# Mutating an antibody Fv against proteinase inhibitor I13

Target, proteinase inhibitor I13 from Mesangiospermae: MFFNKQARMSTDCQGKSSWPELVGARGEAAATRIEEENPRVDAIVVVEGRDSVITDFRCDRVWVWVNSNGVVVRRPFIG

Starting Fv, numbered sequentially along each chain: VH: QVQLVQSGAEVKKPGASVKVSCKAFGYNFTRHKIHWVRQAPGQGLEWVGWIKPRNGYPNYAQKFQGRVTMTRDTSISTAYMELSRLRSDDTAVYYCARPLRIDSALDIWGQGTMVTVSS VL: DIQMTQSPSSVSASVGDRVTIACRASESISSKVNWYQQRPGKAPQLLIYAAYILESGVPSRFSGSGSGTDFTLTINSLQPEDFATYYCQQDSFFTYTFGGGTKLEIK

A model of the two together, with the target as the first chain:
Amino acid sequence: MFFNKQARMSTDCQGKSSWPELVGARGEAAATRIEEENPRVDAIVVVEGRDSVITDFRCDRVWVWVNSNGVVVRRPFIG
Amino acid sequence: QVQLVQSGAEVKKPGASVKVSCKAFGYNFTRHKIHWVRQAPGQGLEWVGWIKPRNGYPNYAQKFQGRVTMTRDTSISTAYMELSRLRSDDTAVYYCARPLRIDSALDIWGQGTMVTVSS
Amino acid sequence: DIQMTQSPSSVSASVGDRVTIACRASESISSKVNWYQQRPGKAPQLLIYAAYILESGVPSRFSGSGSGTDFTLTINSLQPEDFATYYCQQDSFFTYTFGGGTKLEIK
């Protein structure tokens, strides 16, 4: 069950799936770039140490983790 | 105040099309998907699809693929759902709804638009 | 598509009662279930998302539980405004389906 569910979810994740090149960019610019490069996803800027997120997996979501200065500090990827 | 306001009731004949509008107020229209959900009289809720207002990218329930078109006009913060080749079992209240930003649960709903399809 | 089977289809209860409504998914969906309340003539309102998180402004007498395939909505100490129809909904990435609804009626 879990194995089949994860395989289906992985199969459904279409398009570019990670943006390691955006570490160090401004968070809002990174989010805009992510959605331009994969229009299927919502790129959501979240502040490390301040915000909490739901830890489920989704093919239509990219968390854009920024520091207190709004700079991307983790590699953005679909999840 | 965040709200979604829909166009008025429609009466259509079988074979026609209907286009329902949903205008958003009080939030950044391009930051949230818009979902469409319908409810036939005395029946449950049925998901029709969603659209991303920022880029116009839609996702339709399989049942409606080929008959539904979702569009939007970002200059007036308005989403549209058009359903073609109407038949009597398309008679329903059609809702637009906005999901939470960090989840897909539908937190803001329009008032609904009654579409009646009758001979 | 994932089917959501909701039970019971209706229940009669009195003010002050505790009511439990069940929803079963046709395959495991983790905790990706939302619950809505719909009063007659009104649009649905979100009560609970992610199986157990109360939406802002929802009274604490509402609670949700479950994971995998079996989910419940519990209403403790029913109030007059709670007589409505309740829907579960799965929101996994590629499908969105509602349960058939449970009408909660005054006894």
């Amino acid at each position: 069950m879990f194995f089949n569910k994860q395989a289906r979810m992985s199969t459904d994740c279409q398009g570019k799936s990670s943006w390691p090149e955006l570490v160090g960019a401004r968070g809002e610019a990174a989010a805009t770039r992510i959605e331009e490069e994969n229009p299927r996803v919502d790129a959501i800027v979240v502040v490390e140490g301040r915000d909490s997120v739901i830890t489920d997996f989704r093919c239509d979501r990219v968390w854009v983790w920024v520091n207190s200065n709004g700079v991307v500090v983790r590699r953005p990827f679909i999840g | 105040q965040v709200q979604l306001v829909q166009s008025g009731a429609e009466v259509k004949k079988p074979g026609a099309s209907v286009k329902v509008s949903c205008k958003a107020f009080g939030y950044n229209f391009t930051r949230h998907k818009i979902h469409w959900v319908r409810q036939a009289p005395g029946q449950g809720l049925e998901w029709v699809g969603w659209i991303k207002p920022r880029n116009g990218y839609p996702n339709y329930a399989q049942k409606f693929q080929g008959r539904v078109t979702m569009t939007r006009d970002t200059s007036i913060s308005t989403a549209y759902m058009e359903l073609s080749r109407l038949r009597s079992d398309d008679t329903a209240v059609y809702y637009c709804a906005r999901p939470l930003r960090i989840d897909s649960a539908l937190d803001i709903w329009g008032q609904g638009t009654m579409v009646t399809v009758s001979s | 598509d994932i089917q959501m089977t909701q039970s019971p289809s209706s229940v009669s209860a009195s003010v002050g009662d505790r009511v439990t409504i069940a929803c079963r998914a046709s395959e495991s969906i983790s905790s990706k279930v939302n619950w809505y309340q719909q009063r007659p003539g009104k649009a649905p309102q979100l009560l609970i998302y992610a199986a157990y998180i109360l939406e802002s402004g929802v009274p604490s007498r509402f609670s949700g539980s479950g994971s995998g395939t079996d989910f419940t909505l519990t209403i403790n100490s029913l109030q007059p405004e709670d007589f409505a129809t309740y829907y579960c909904q799965q929101d996994s990435f590629f499908t969105y389906t509602f349960g058939g609804g449970t009408k909660l009626e005054i006894k």

All structures and binding effects here are computed predictions that only experiments could confirm.

## Light D91N

Light D91N scores about the same as the starting design, which remains the reference, the best design so far. In CDR-L3, D91 holds target R58 through a salt bridge and a backbone hydrogen bond. Neutral asparagine keeps only the hydrogen bond, which suggests that the charge is dispensable.

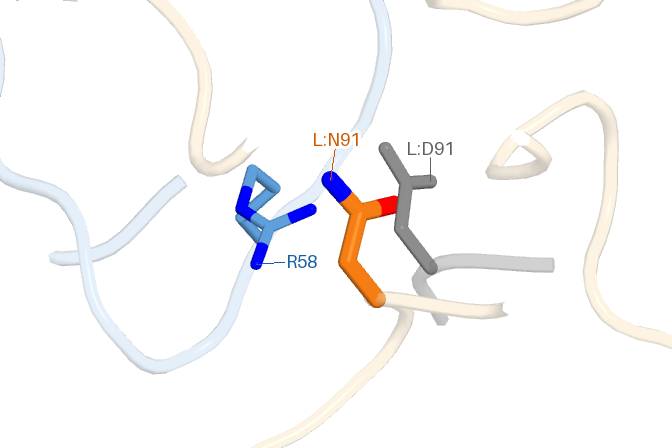
Light D91N beside target R58, with the old side chain in gray, the new one in orange and the target in blue. Here and below, any dashes link polar atoms that lie close in one sampled model; a bond that most other predictions lack is treated as absent in the text.

## Light F93T and F94G

With light F93T and F94G, predicted affinity is essentially unchanged, and neither is kept. Light F93 rests against target C59 and D60, and light F94 against target R8, while their smaller replacements make no lasting contact. The contacts do not explain why removing both rings costs so little.

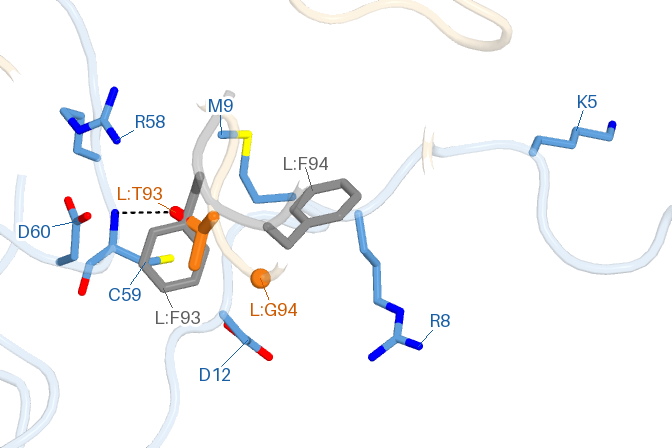
Light F93T and F94G near target R8, C59 and D60.

## Light E27R and Y96W

Light E27R with Y96W scores level with the reference, which stays. Light position 27 does not engage the target with either charge. Light Y96 grazes target R58 and D60, and tryptophan grazes only D60, so both positions appear peripheral.

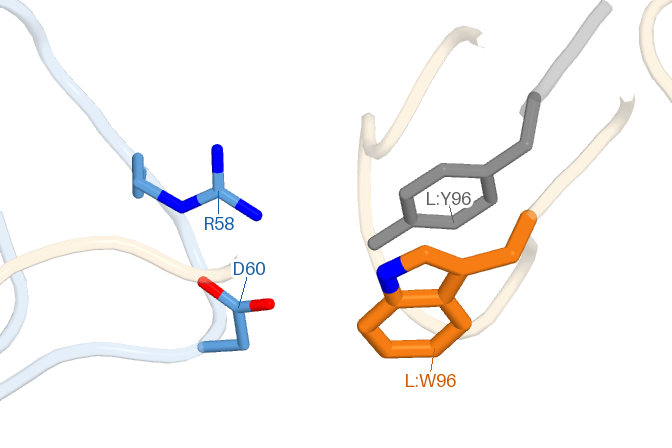
Light Y96W with target R58 and D60.

## Heavy I102Q

Heavy I102Q is a predicted gain and becomes the reference. In CDR-H3, isoleucine simply lies against target W63. Glutamine keeps that contact, reaches target V53 and hydrogen-bonds to the backbone of target S52 and I54, while its own backbone bonds to target R61. The likely advantage is an amide that can pair with exposed main-chain groups, as a hydrocarbon cannot.

Nearby, heavy D103 leaves target I54 and forms a salt bridge with R58, close to the like-charged target D56, which now pairs with light K32. Heavy K33 loses its bridge to target D60, and heavy Y57 its contact with target R40.

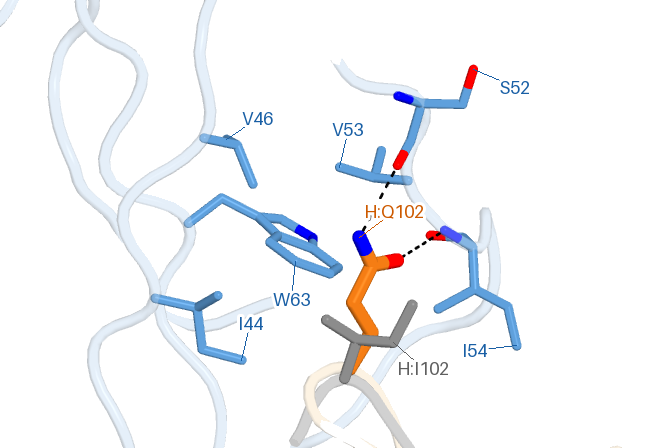
Heavy I102Q among target S52, V53, I54 and W63.

## Heavy Q102V and light F93D

Heavy Q102V with light F93D scores below the reference and is dropped. Valine still touches target W63 but keeps none of the glutamine's hydrogen bonds. Light F93 only brushes target M9 and D12 at this stage, and aspartate finds no stable partner. Salt bridges from heavy K52 to target D42 and light K32 to target D56 also disappear. The missing amide is a plausible cause, though this mutant does not isolate it.

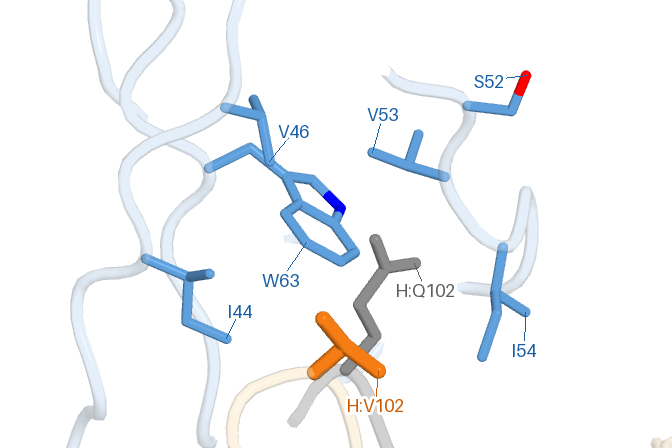
Heavy Q102V among target S52, V53, I54 and W63.

## Heavy R54S and Q102E

Predicted affinity is much lower with heavy R54S and Q102E, so the reference stands. In CDR-H2, R54 lies along target E35, a helix residue, and forms a salt bridge with it; serine hardly reaches it. Heavy E102 retains target R61 and W63 but loses S52, V53 and I54. Glutamate has glutamine's shape, yet its charged side chain cannot donate hydrogen bonds to backbone carbonyls. Heavy R101 also lets go of target I44 and V45. Either mutation, or both, could be responsible.

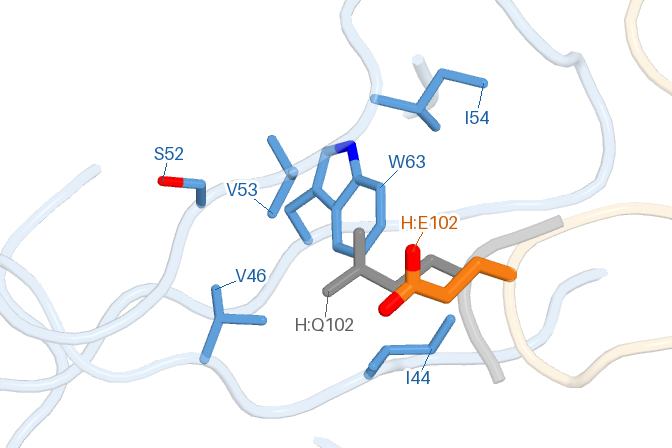
Heavy Q102E among target I44, S52, I54 and W63.

## Heavy Y57K

Heavy Y57K is predicted to bind more weakly and is not kept. The tyrosine sits against P39 in a target loop, whereas lysine makes no persistent contact. Light F94 also loses target D60, while light F93 gains target C59. Aromatic rings stack well on proline, and a flexible, charged side chain is probably a poor substitute.

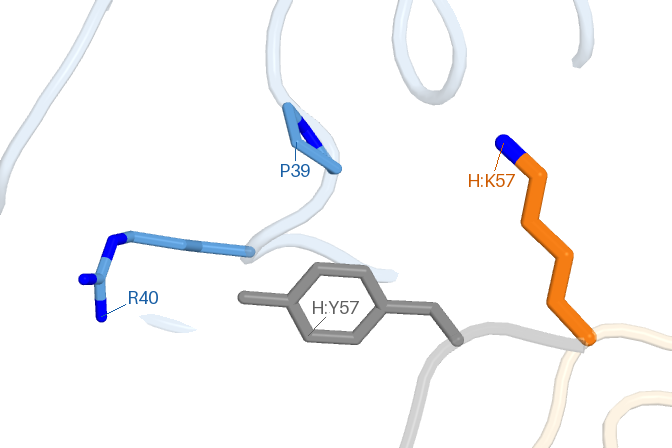
Heavy Y57K beside target P39 and R40.

## Heavy D103T and light F93D

Heavy D103T with light F93D scores above the reference, and both are carried forward. Heavy D103 pairs with target R58 but sits near the negative target D56. Threonine gives up both the attraction and the repulsion, lightly touching target I54 and R58. Light D93 loses the ring's faint contacts with target M9 and D12 and makes no steady new ones.

Relief of repulsion may explain the gain, but neither mutation is tested alone. It comes despite lost contacts between heavy K52 and target D42, heavy Q102 and target V53, and light K32 and target D56.

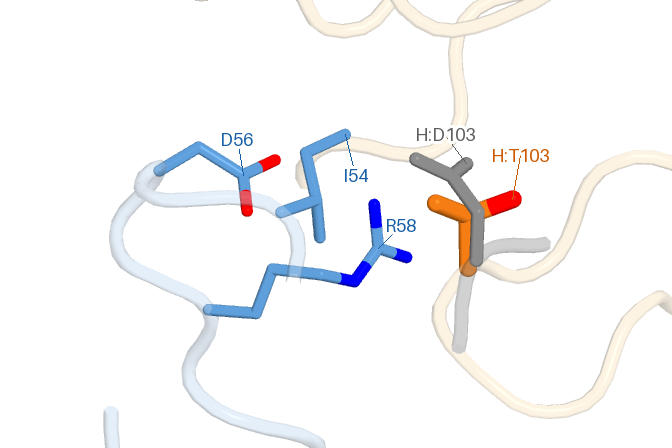
Heavy D103T with target I54, D56 and R58.

## Light K32Y and A50M

Light K32Y with A50M is a predicted loss, leaving the reference in place. Tyrosine preserves the lysine's hydrogen bond to the backbone of target F57 and adds packing against D56. Methionine presses on target I54 and D56, where alanine only skims I54. The added contacts do not explain the loss, although crowding the acidic D56 while removing a nearby positive charge may be unfavorable.

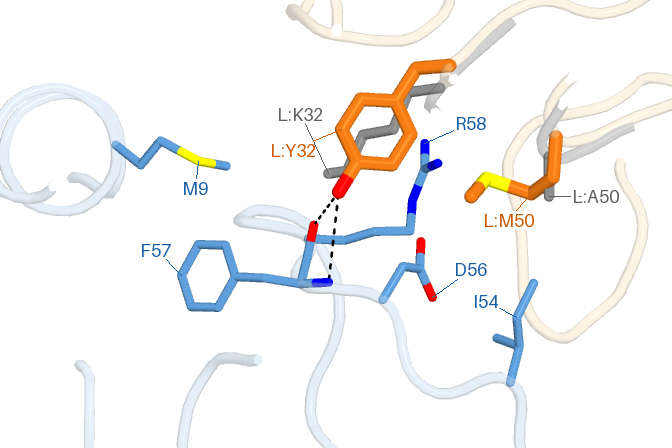
Light K32Y and A50M near target I54, D56 and F57.

## Heavy W50V and K52R

The mutant carrying heavy W50V and K52R is less likely to bind, by the model, and is set aside. Heavy K52 forms a salt bridge with target E35 and hydrogen-bonds to the backbone of P39 and V41. Arginine keeps the charge but engages target R40 and D42 instead. Valine loses the tryptophan's slight contact with target P39 and R40, and heavy S104 loses hydrogen bonds to target R58 and D60. Lysine's compact tip may fit this loop better, though removing the large ring could also matter.

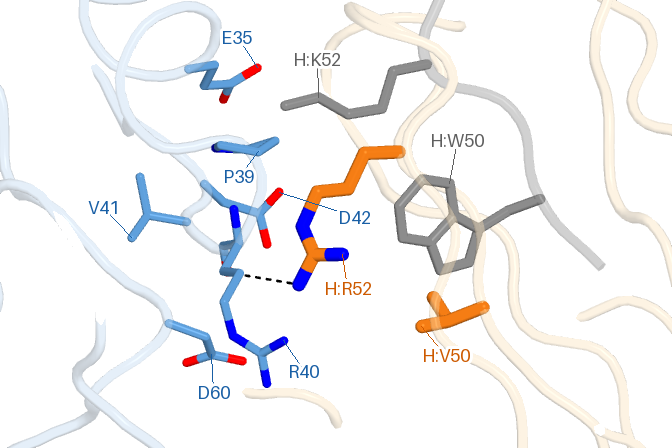
Heavy W50V and K52R with target E35, P39, R40, V41 and D42.

## Heavy Y57F and Q102P

Heavy Y57F with Q102P scores below the reference and is discarded. Phenylalanine still covers target P39 and adds R40. Proline keeps the backbone bond to target R61 but loses S52, I54 and W63. Since the ring contact survives, the change in CDR-H3 is the likelier cause.

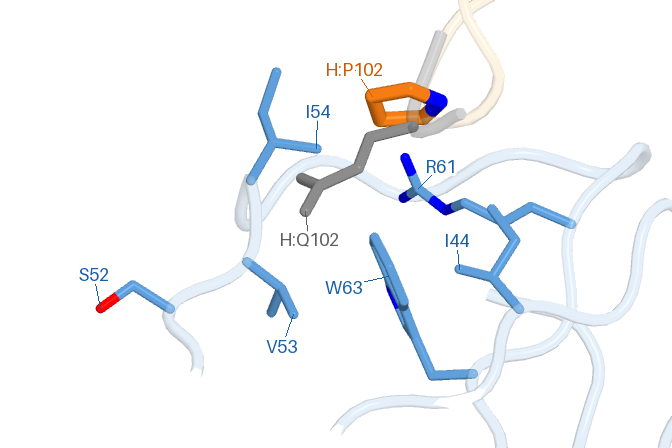
Heavy Q102P among target S52, I54, R61 and W63.

## Heavy R31Y and light D91N

With heavy R31Y and light D91N, predicted affinity is higher, and this mutant becomes the reference. Each mutation removes a salt bridge: heavy Y31 only grazes target E28, and light N91 keeps just its backbone bond to target R58. Elsewhere, heavy K33 and K52 regain bridges to target D60 and D42, respectively, and heavy N55 bonds to the backbone of target P39. Heavy S104 loses its hydrogen bonds to target R58 and D60.

The gain may come from this wider rearrangement. Light D91N alone is neutral in the starting design, which hints at heavy R31Y, but the background has since changed.

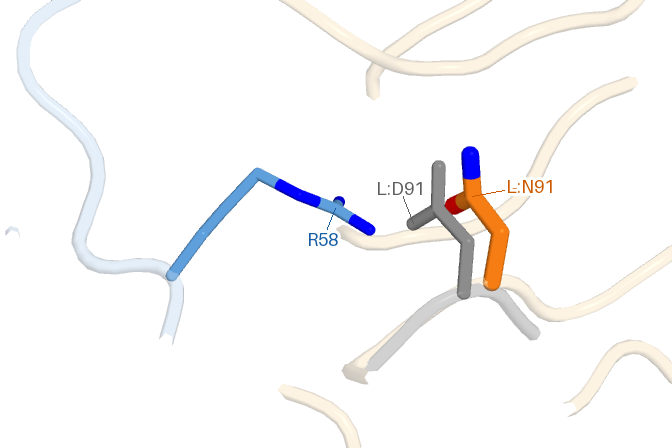
Light D91N beside target R58.

## Heavy Q102I and S104E

Heavy Q102I with S104E brings a large predicted loss and is not adopted. Isoleucine reduces the glutamine's network to contact with target W63. Heavy S104 sits loosely by target R58 and D60, and glutamate puts a negative charge near target D42. The contacts just gained by heavy K33, K52 and N55 vanish too. Lost hydrogen bonds and new repulsion probably both contribute.

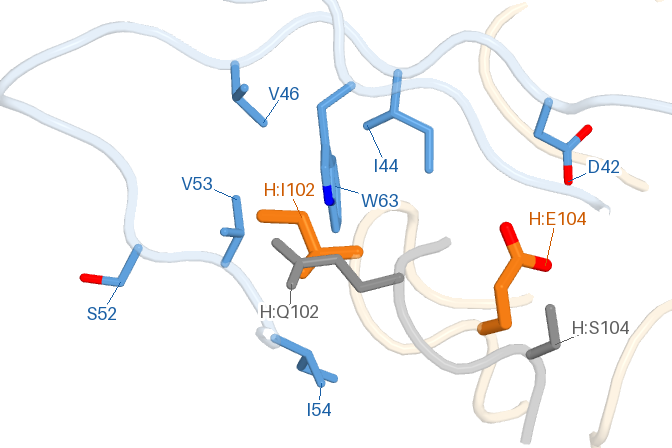
Heavy Q102I and S104E with target D42, S52, I54 and W63.

## Light K32Y and F94W

Light K32Y with F94W is predicted to bind more weakly, so the reference holds. Tyrosine keeps the contacts with target D56 and F57 and removes a positive charge near target R8 and R58. Light F94 spans target R40, C59 and D60, whereas tryptophan engages only R40, adding a bond to its backbone. Heavy K33, N55 and Y57 also lose contacts, perhaps because the larger ring shifts the fit. Both mutants containing light K32Y score lower, but neither isolates it.

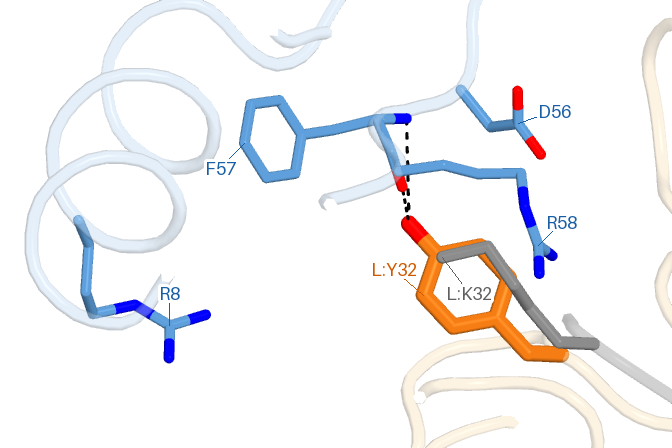
Light K32Y with target R8, D56, F57 and R58.

## Heavy T103W

Heavy T103W scores far below the reference and is dropped. Threonine now fits against target I54, and its backbone bonds to target R58. Tryptophan keeps only the I54 contact. Neighboring heavy Q102 loses its bond to target R61, and salt bridges from heavy K52 to target D42 and light D93 to target R8 break. The bulky ring probably keeps CDR-H3 from seating properly.

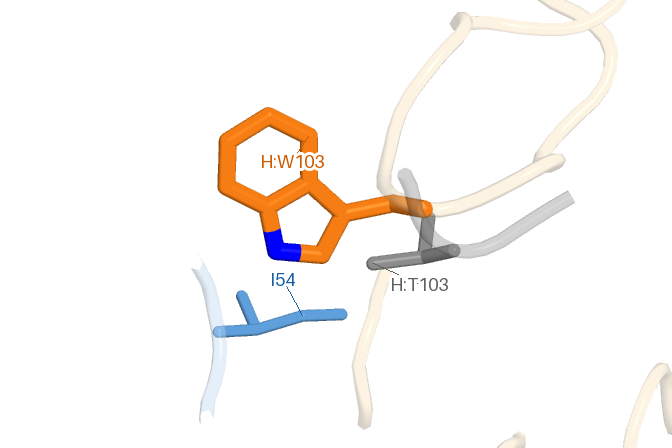
Heavy T103W beside target I54.

## Heavy K52W and Q102I

Heavy K52W and Q102I make the Fv much less likely to bind, by the model, and neither is kept. In the reference, heavy K52 engages target E35, P39, V41 and D42, and heavy Q102 holds the target loop from S52 to I54. The mutant cannot be placed reliably on the target, so its contacts are unknown. Replacing both polar anchors with hydrophobic groups plausibly removes what sets the orientation.

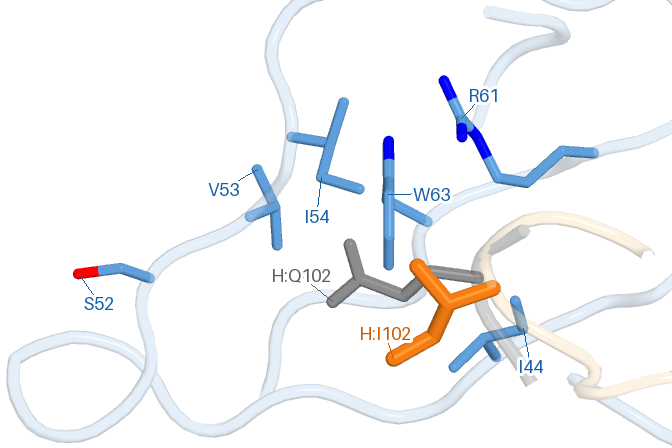
Heavy Q102I with target S52, I54, R61 and W63.

## Heavy R54K and Y57A

Predicted affinity is lower with heavy R54K and Y57A, and the reference is unchanged. Lysine is still positive but loses target E35, only brushing E28 and T32. Alanine gives up the ring's contacts with target P39 and R40. Heavy N55 also loses target P39, and light F94 target D60. Both mutations remove contacts, and their shares cannot be separated.

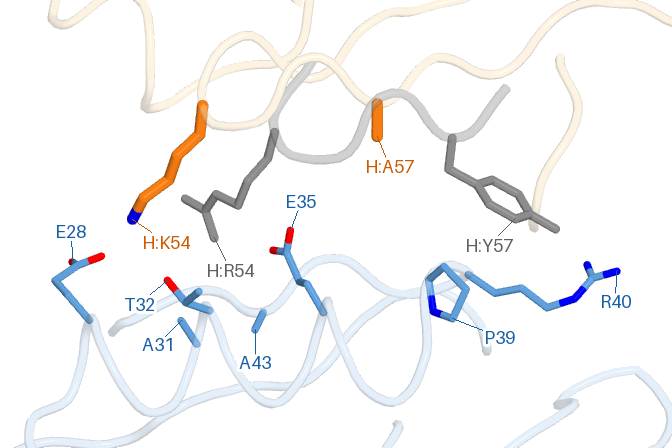
Heavy R54K and Y57A near target E28, T32, E35, P39 and R40.

## The final design

The best design carries heavy R31Y, I102Q and D103T with light D91N and F93D. It scores far above the starting Fv, and its interface is modelled with confidence.

Final sequence: VH: QVQLVQSGAEVKKPGASVKVSCKAFGYNFTYHKIHWVRQAPGQGLEWVGWIKPRNGYPNYAQKFQGRVTMTRDTSISTAYMELSRLRSDDTAVYYCARPLRQTSALDIWGQGTMVTVSS VL: DIQMTQSPSSVSASVGDRVTIACRASESISSKVNWYQQRPGKAPQLLIYAAYILESGVPSRFSGSGSGTDFTLTINSLQPEDFATYYCQQNSDFTYTFGGGTKLEIK

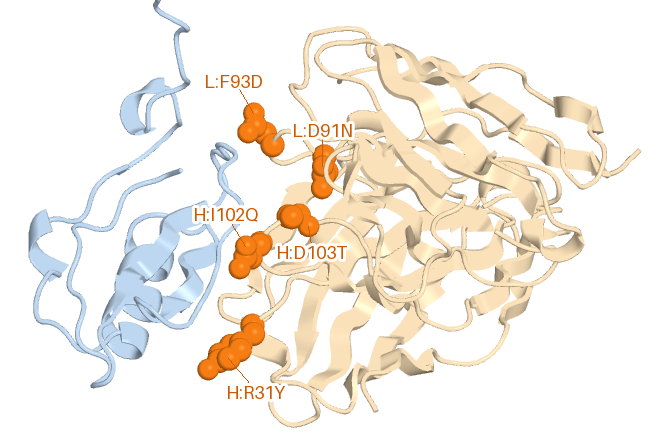
The final complex, with the target in pale blue, the binder in pale orange and the mutated side chains as orange spheres.

## What this target wants from a binder

The predictions favor glutamine at heavy 102, where it bonds to the backbone of target S52 and I54 while resting on V53 and W63. This is the only gain traced to a single mutation, and every mutant that replaces it scores lower, though always alongside another change. Next door at heavy 103, small, neutral threonine suits the space by target I54.

Facing target E35, D42 and D60, the favored design keeps positive side chains at heavy K33, K52 and R54. Shape seems to matter along with charge, since the paired mutants that swap lysine and arginine change partners and score lower. An aromatic ring is favored at heavy 57, against target P39.

The light chain appears more tolerant at positions 91 and 93. In the final model, light N91 holds target R58 through its backbone, light D93 pairs with target R8, light K32 bonds to target F57, and light F94 covers target R40, C59 and D60.

The predictions argue against bulk at heavy 103 and, less directly, against acidic side chains at heavy 102 to 104 or larger residues at light 32, 50 and 94. Overall, they favor preserving hydrogen bonds to the target's backbone over simply adding contact surface or salt bridges.